An antibody Fv against a bacterial MmcQ/YjbR family protein

The starting design was an antibody Fv set against the helices and adjoining loops of a bacterial MmcQ/YjbR family DNA-binding protein. All structures and binding changes described here were predicted, not measured.

Target: MTFDDVCAIALAWPGVERGASYGTPALKVKGKMLTRLREDGGTLVMPGVGVDEREMLIEAEPEVFHVTPHYRDWPIVLMHLAKADPRAVEALLLRRWRAVAPKRLVKDFDAAKG

Starting design: VH: QVQLVQSGAEVKKPGSSVKVSCKASGGNFIDFTISWVRQAPGQGLEWMGWIYELYNITNYAQKFQGRVIITADESSNTAYMELNSLKSEDTAVYYCAKKEFYDSEVDPYRSIGAFDIWGQGTMVTVSS VL: DIVLTQTPLSLPVSLGDQASISCRSSQSLLNSYGNTKLHWYLQKPGQSPKLLIYKVSNRFSGVPDRFSGSGSGTDFTLKISRVEAEDLGVYFCSQDFSAKAPTFGAGTKLELK

Backbone model:
Amino acid sequence: MTFDDVCAIALAWPGVERGASYGTPALKVKGKMLTRLREDGGTLVMPGVGVDEREMLIEAEPEVFHVTPHYRDWPIVLMHLAKADPRAVEALLLRRWRAVAPKRLVKDFDAAKG
Amino acid sequence: QVQLVQSGAEVKKPGSSVKVSCKASGGNFIDFTISWVRQAPGQGLEWMGWIYELYNITNYAQKFQGRVIITADESSNTAYMELNSLKSEDTAVYYCAKKEFYDSEVDPYRSIGAFDIWGQGTMVTVSS
Amino acid sequence: DIVLTQTPLSLPVSLGDQASISCRSSQSLLNSYGNTKLHWYLQKPGQSPKLLIYKVSNRFSGVPDRFSGSGSGTDFTLKISRVEAEDLGVYFCSQDFSAKAPTFGAGTKLELK
């Protein structure tokens, strides 16, 4: 998948807009970063993933998930978009959106779903 | 608070299969892993495998590879463990247990990394 | 697989005693992030295991401060400063250095003398 595919998924959610972070394309909700494209053009920077979860993912699927020394002590995993499962990207982005979006938007979104 | 409720006890013949369910309440199981751990009578604990539905990832202990199938049904918030080709040595209590992961902007080390919630256990007896 | 060796396998006590349980790992449980992946569980008769201590020394929510964990590398200890009746049961150490191969110790039964 490409970063444009990632955008198409998340732009459907309330308050999500395209933007930039650290000089690369990003997705944001009301100024908070959901995710961004890394400078290499093919890696997703995915926040909201702690060290224990990240270790497990890298061990299970090292062709998809990795981390560099720069991100070691941050709650972030790197995902190779060429190998990533679009369903997993959507689920993880939605988890991130729920965590950082304004609580009223999340409440209204969840109420509309059921 | 998350609770894990398992299906009831089963009596099985050698060579048959068993499928144990583990229903989560008070949380979405896609937000955590579900592991299956068994305990033979008077014995210790033996990990069988885990599922992480959010990523569609499943892993099995080498001992059970080829005999165990772990699945999940998101709509019912339920995980399943199926053990095939049962032997008398498979007589045990089967537990499901979770590890939780969640979004944290500040502390990447916040998760516990251990089995914090366990189901009540399901006795499976294999006898001729 | 990583082998965890618990000693003793049976620990008879009187209420109010101190208790000490050892867990020795066949290899270091310190990972590349500085976490030591060693945990302790209590299983009371007829119950599921319950988490006591995670990552060597961190008490899980609701666990009394009479429980303490310590150790490093391959050698770990669980201590109970004053044993109470509710503490009786089987104690397991556990490791998940690799998420694909978690293992448990054989257990230590804490029982009245």

Binder residues carry HC (heavy chain) or LC (light chain), and unlabelled residues are the target's. Numbering is sequential along each chain.

The target helix from Val51 to Ala60 ran through the site. HC Trp50, HC Tyr52 and HC Phe101 surrounded Met56, while HC Tyr55 lay against Leu57, Phe65 and Leu92. LC Lys37 formed salt bridges with Asp52 and Glu55, and HC Glu105 with Arg96.

The first candidate, HC p.Val106Ala with LC p.Pro102Tyr, was predicted to bind the target better. Neither position made steady contact before or after, although HC Trp50 gained packing against Ala60. An indirect effect on loop shape was plausible, but could not be assigned to either mutation. Both were carried forward as the parent sequence.

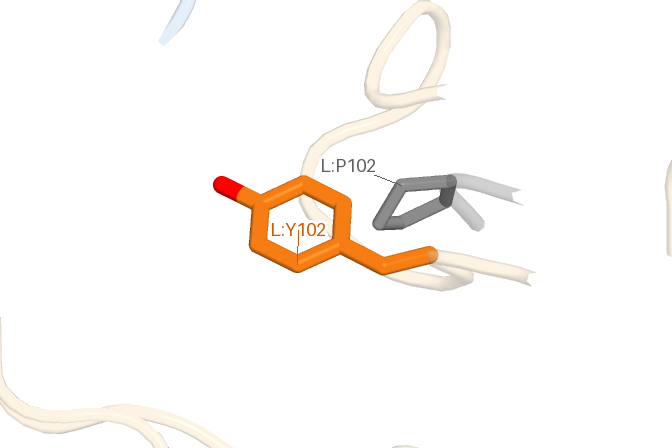
LC p.Pro102Tyr, with the old side chain gray and the new one orange; target residues, blue in close-ups, are too distant to appear here. The close-ups each come from a single predicted structure, whose polar contacts are dashed; the description keeps to bonds found in a majority of the models.

HC p.Ser111Arg with LC p.Asn35His was likely detrimental to predicted binding, relative to the parent sequence. The small serine had hydrogen-bonded to Asp52, whereas arginine found no steady partner despite its complementary charge. Histidine preserved the asparagine's hydrogen bond to Asp52, but LC Lys37 lost its salt bridge with Glu55. The larger side chains may have crowded this acidic patch, and neither was kept.

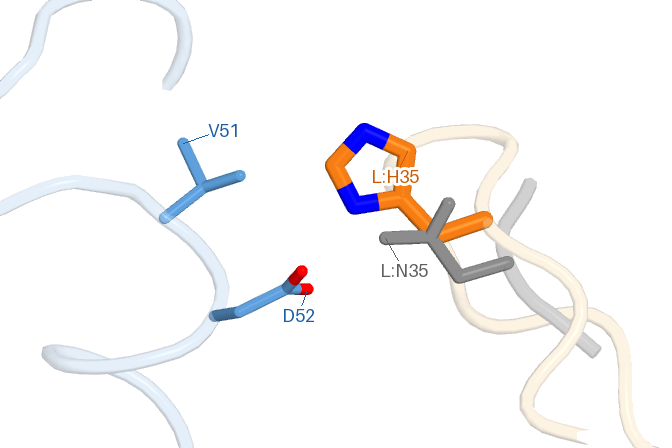
LC p.Asn35His beside target Val51 and Asp52.

With HC p.Tyr55Asn and HC p.Phe101Gly, the modelled grip was far looser than before. The tyrosine had hydrogen-bonded to Glu53 while covering a hydrophobic patch, and the phenylalanine had rested on Asp52, Glu53 and Met56. The candidate could not be placed reliably, so its contacts were unknown. Stripping two aromatic rings from the centre of the site was the probable cost.

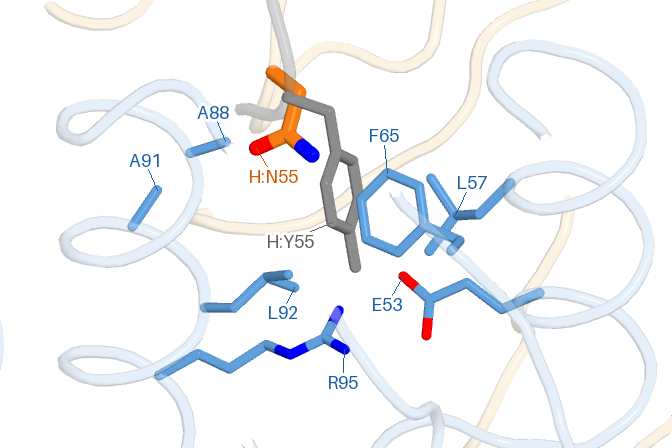
HC p.Tyr55Asn among target residues including Glu53, Leu57, Phe65 and Leu92.

With HC p.Tyr52Arg and HC p.Asn56Phe, the binder was expected to bind more avidly. Arginine replaced a hydrogen bond to Glu53 with a salt bridge and still lay against Met56, though it came near the positive Arg95. Where asparagine had only grazed Asp85 and Arg87, phenylalanine settled onto Arg87 and Ala88, a surface whose aliphatic parts can support a ring. HC Ser104 also gained a hydrogen bond to the Gly50 backbone. Either mutation could have supplied the benefit, and both entered the parent sequence.

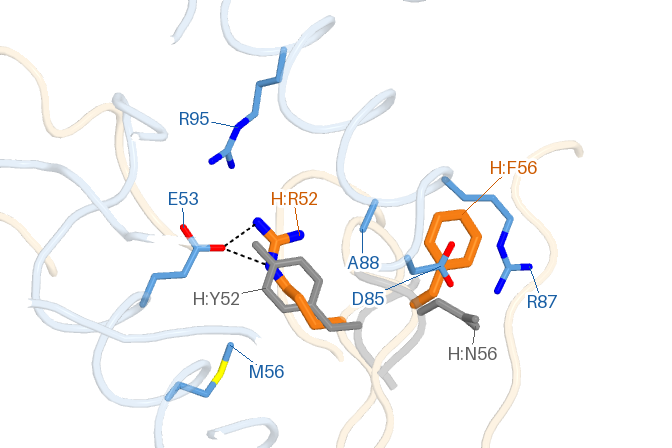
HC p.Tyr52Arg and HC p.Asn56Phe with target Glu53, Met56, Asp85, Arg87, Ala88 and Arg95.

The HC p.Phe29Tyr and HC p.Ile57Gly candidate was computed to bind far worse. HC position 29 had no steady contact in either form. The isoleucine's packing on Glu61 and Phe65 vanished with glycine, and nearby HC Tyr55 let go of Glu53 and Leu57. This suggested that the branched side chain also helped to seat its loop. The parent sequence stood.

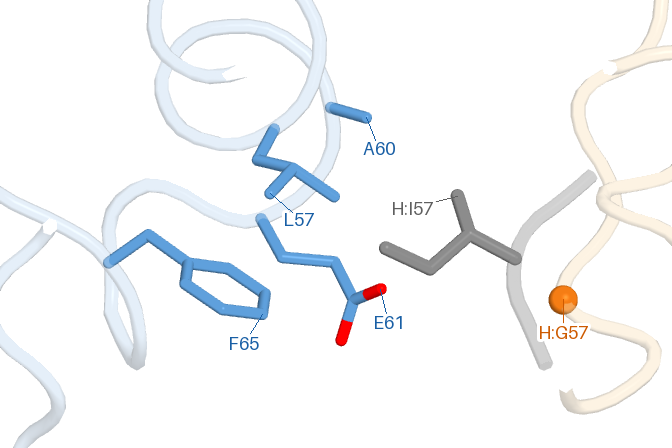
HC p.Ile57Gly near target Leu57, Ala60, Glu61 and Phe65.

HC p.Phe56Asn with LC p.Lys37Leu was predicted to be strongly detrimental. Asparagine traded the ring's packing for a hydrogen bond to Asp85. Uncharged leucine could not replace the lysine's salt bridges to Asp52 and Glu55, and LC Asn31 lost its bond to Glu55 too. Both regions may have contributed, and the pair was dropped.

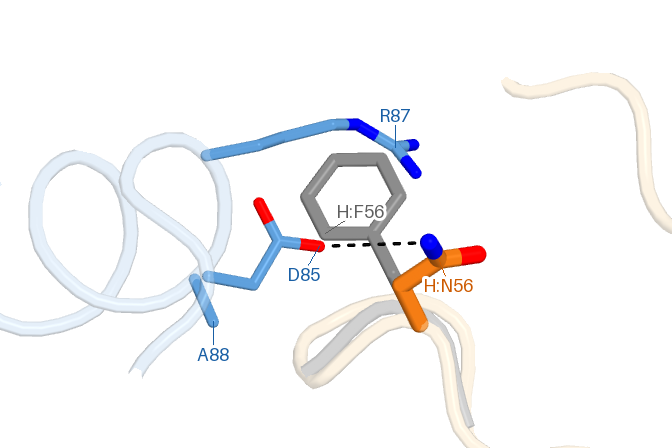
HC p.Phe56Asn beside target Asp85, Arg87 and Ala88.

HC p.Asp31Phe with LC p.Ser32Arg gave a much looser computed grip. Phenylalanine gained packing on Arg95, and arginine added a salt bridge to Glu55 while retaining the backbone hydrogen bond to Arg72. However, LC Asn31 and LC Lys37 both lost Glu55. The new charge seemed to displace that carboxylate's existing partners, and neither mutation was retained.

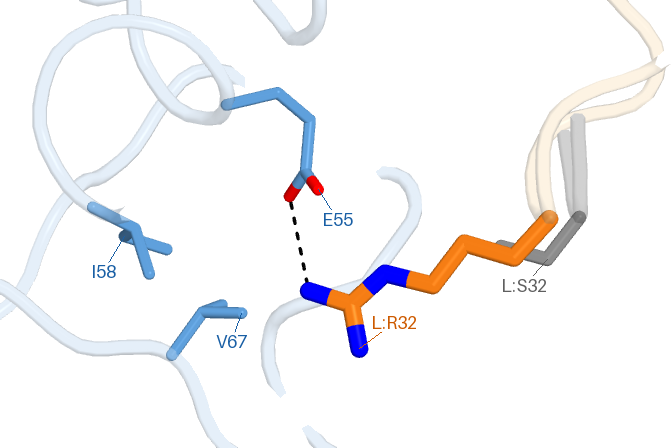
LC p.Ser32Arg with target Glu55, Ile58 and Val67.

With LC p.Ser32Arg and LC p.Ala99Pro, the Fv was predicted to bind less avidly. Arginine again took Glu55 from the same partners. Proline packed against Met56 and Glu59 but, having no amide hydrogen, could not donate a backbone hydrogen bond. The alanine's bond to Glu59 disappeared, as did that of LC Ser98. Either disturbed network could have explained the decline.

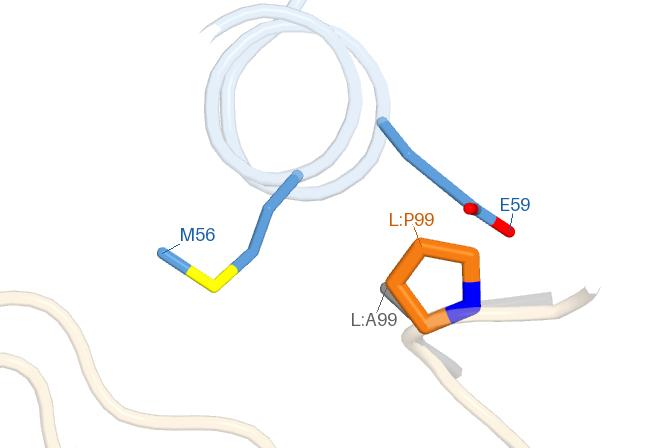
LC p.Ala99Pro against target Met56 and Glu59.

The HC p.Asp31Phe and HC p.Tyr102Lys candidate was modelled as binding far worse than the parent sequence. Neither original residue had a steady contact. This time phenylalanine found none, and lysine only brushed Gly48 and Arg95. HC Asp103 gained a salt bridge with Arg96, while HC Leu54 lost packing on Arg95 and HC Tyr109 on Asp73. These mixed shifts did not explain so large a drop.

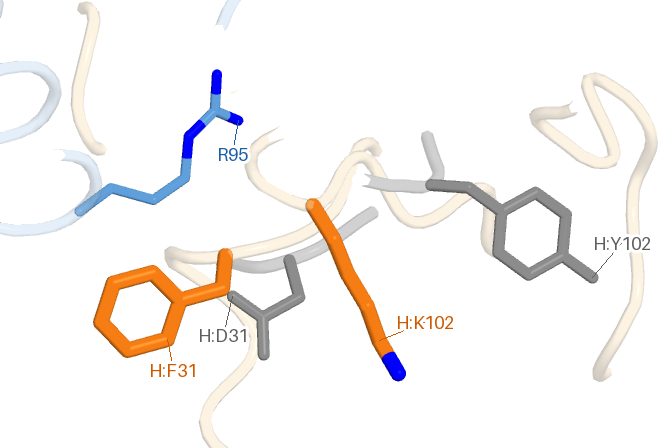
HC p.Asp31Phe and HC p.Tyr102Lys with target Arg95.

HC p.Phe56His with HC p.Ser111Ala was likely harmful to predicted binding. The smaller, more polar ring held Arg87 but no longer reached Ala88. Alanine, lacking a hydroxyl, gave up the hydrogen bond to Asp52 and scarcely met it. Both losses plausibly mattered, and the parent sequence was unchanged.

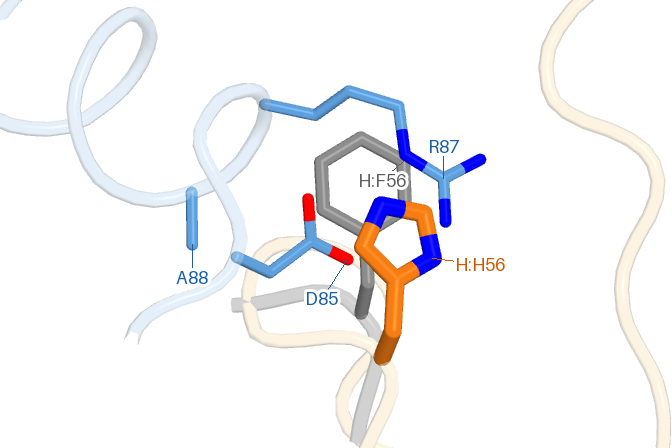
HC p.Phe56His near target Asp85, Arg87 and Ala88.

For HC p.Phe56Asp with LC p.Ser98Arg, the predicted grip was far weaker than before. The mutations removed the ring on Arg87 and Ala88 and the hydroxyl bonded to Glu59. No dependable bound arrangement emerged, so repulsion between the new aspartate and Asp85 remained conjecture. The candidate was set aside.

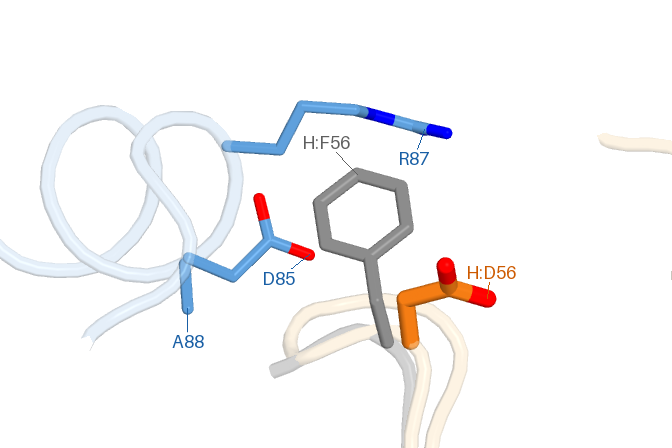
HC p.Phe56Asp with target Asp85, Arg87 and Ala88.

With HC p.Pro108Ile and HC p.Gly113His, less avid binding was expected. Isoleucine spread over Asp73, Trp74 and Pro75, and histidine leaned on Asp52, which glycine had hardly reached. Yet the proline's backbone-to-backbone hydrogen bond with Val51 was lost, along with the HC Ser104 bond to Gly50. The added bulk apparently did not make up for a poorer backbone fit.

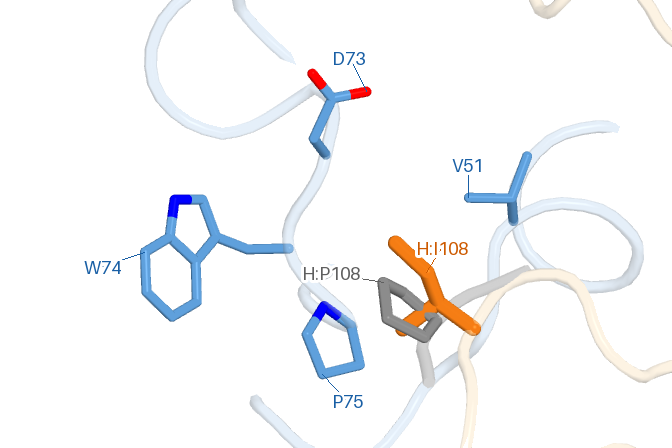
HC p.Pro108Ile beside target Val51, Asp73, Trp74 and Pro75.

The HC p.Phe56Asn and HC p.Glu105Asp candidate was predicted to bind far worse than the parent sequence. The shorter acid kept the salt bridge to Arg96, while asparagine again exchanged packing for a bond to Asp85. That pointed toward the missing ring, without isolating it, since HC Ser104 also lost Gly50.

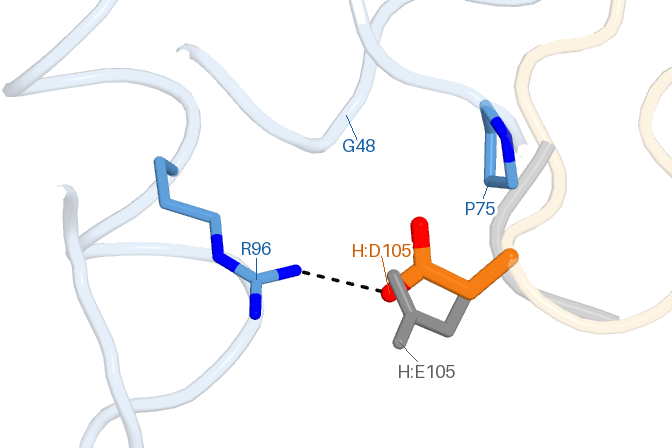
HC p.Glu105Asp near target Gly48, Pro75 and Arg96.

HC p.Phe56Asn with HC p.Tyr109Gly was computed to be severely detrimental. Here asparagine made no steady contact. The tyrosine had covered Val51 and Asp73 and hydrogen-bonded to the latter, whereas glycine merely skimmed Val51. The loop's bonds to the Gly50 and Val51 backbone went as well, suggesting that the tyrosine had braced it. Neither mutation was kept.

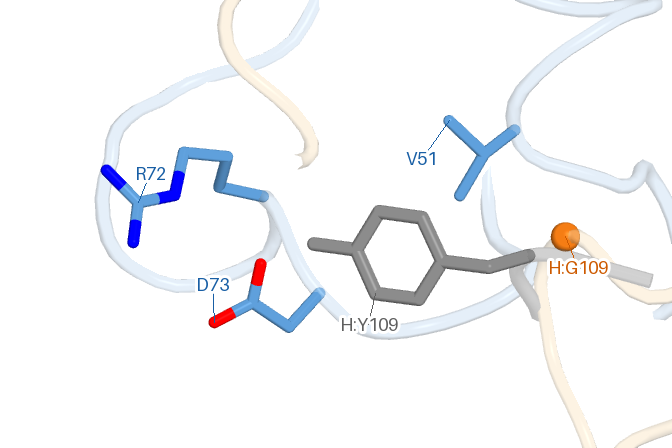
HC p.Tyr109Gly with target Val51, Arg72 and Asp73.

LC p.Tyr33Val with LC p.Tyr102Met loosened the modelled grip. Valine still touched Val51 and Arg72, but lost the tyrosine's packing on Glu55 and hydrogen bond to Arg54, probably for want of reach and a hydroxyl. LC position 102 still made no steady contact, though an indirect effect was possible.

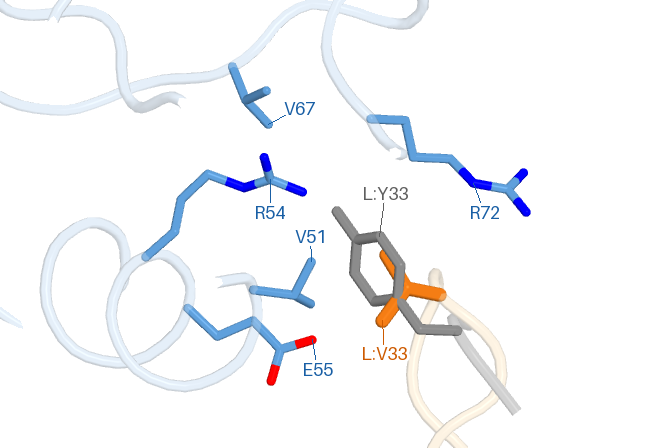
LC p.Tyr33Val among target Val51, Arg54, Glu55, Val67 and Arg72.

The best design was the fourth candidate, carrying HC p.Tyr52Arg, HC p.Asn56Phe, HC p.Val106Ala and LC p.Pro102Tyr. It was predicted to bind far better than the start, with moderate confidence in its modelled interface.

Final design: VH: QVQLVQSGAEVKKPGSSVKVSCKASGGNFIDFTISWVRQAPGQGLEWMGWIRELYFITNYAQKFQGRVIITADESSNTAYMELNSLKSEDTAVYYCAKKEFYDSEADPYRSIGAFDIWGQGTMVTVSS VL: DIVLTQTPLSLPVSLGDQASISCRSSQSLLNSYGNTKLHWYLQKPGQSPKLLIYKVSNRFSGVPDRFSGSGSGTDFTLKISRVEAEDLGVYFCSQDFSAKAYTFGAGTKLELK

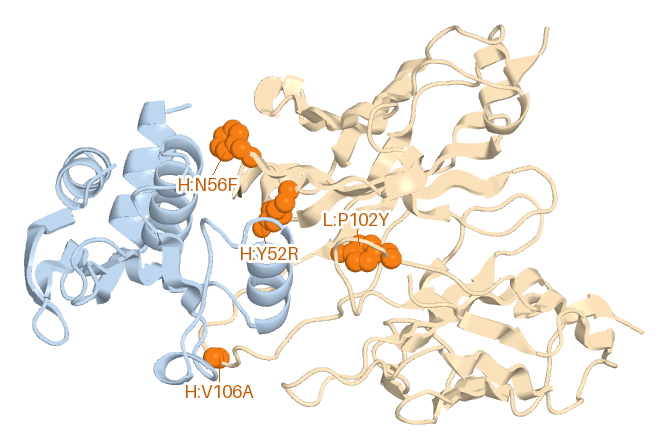
The final complex, with the target pale blue, the binder pale orange and side chains that differ from the start as orange spheres.

The predictions favored aromatic or hydrophobic side chains at HC Tyr55, HC Phe56, HC Ile57 and HC Phe101, covering Met56, Leu57, Phe65 and Ala88, alongside HC Arg52 paired with Glu53. Around Val51 they favored the backbone fit of HC Pro108 and the hydroxyl-bearing rings of HC Tyr109 and LC Tyr33. The acidic Asp52, Glu55 and Glu59 were best served by a positive charge at LC Lys37 and compact hydrogen-bond donors at HC Ser111, LC Asn31 and LC Ser98. Because mutations came in pairs, these preferences remained inferences. The changes to avoid were shrinking the packing residues, adding arginine where an acid already had several partners, and trading backbone hydrogen bonds for bulk.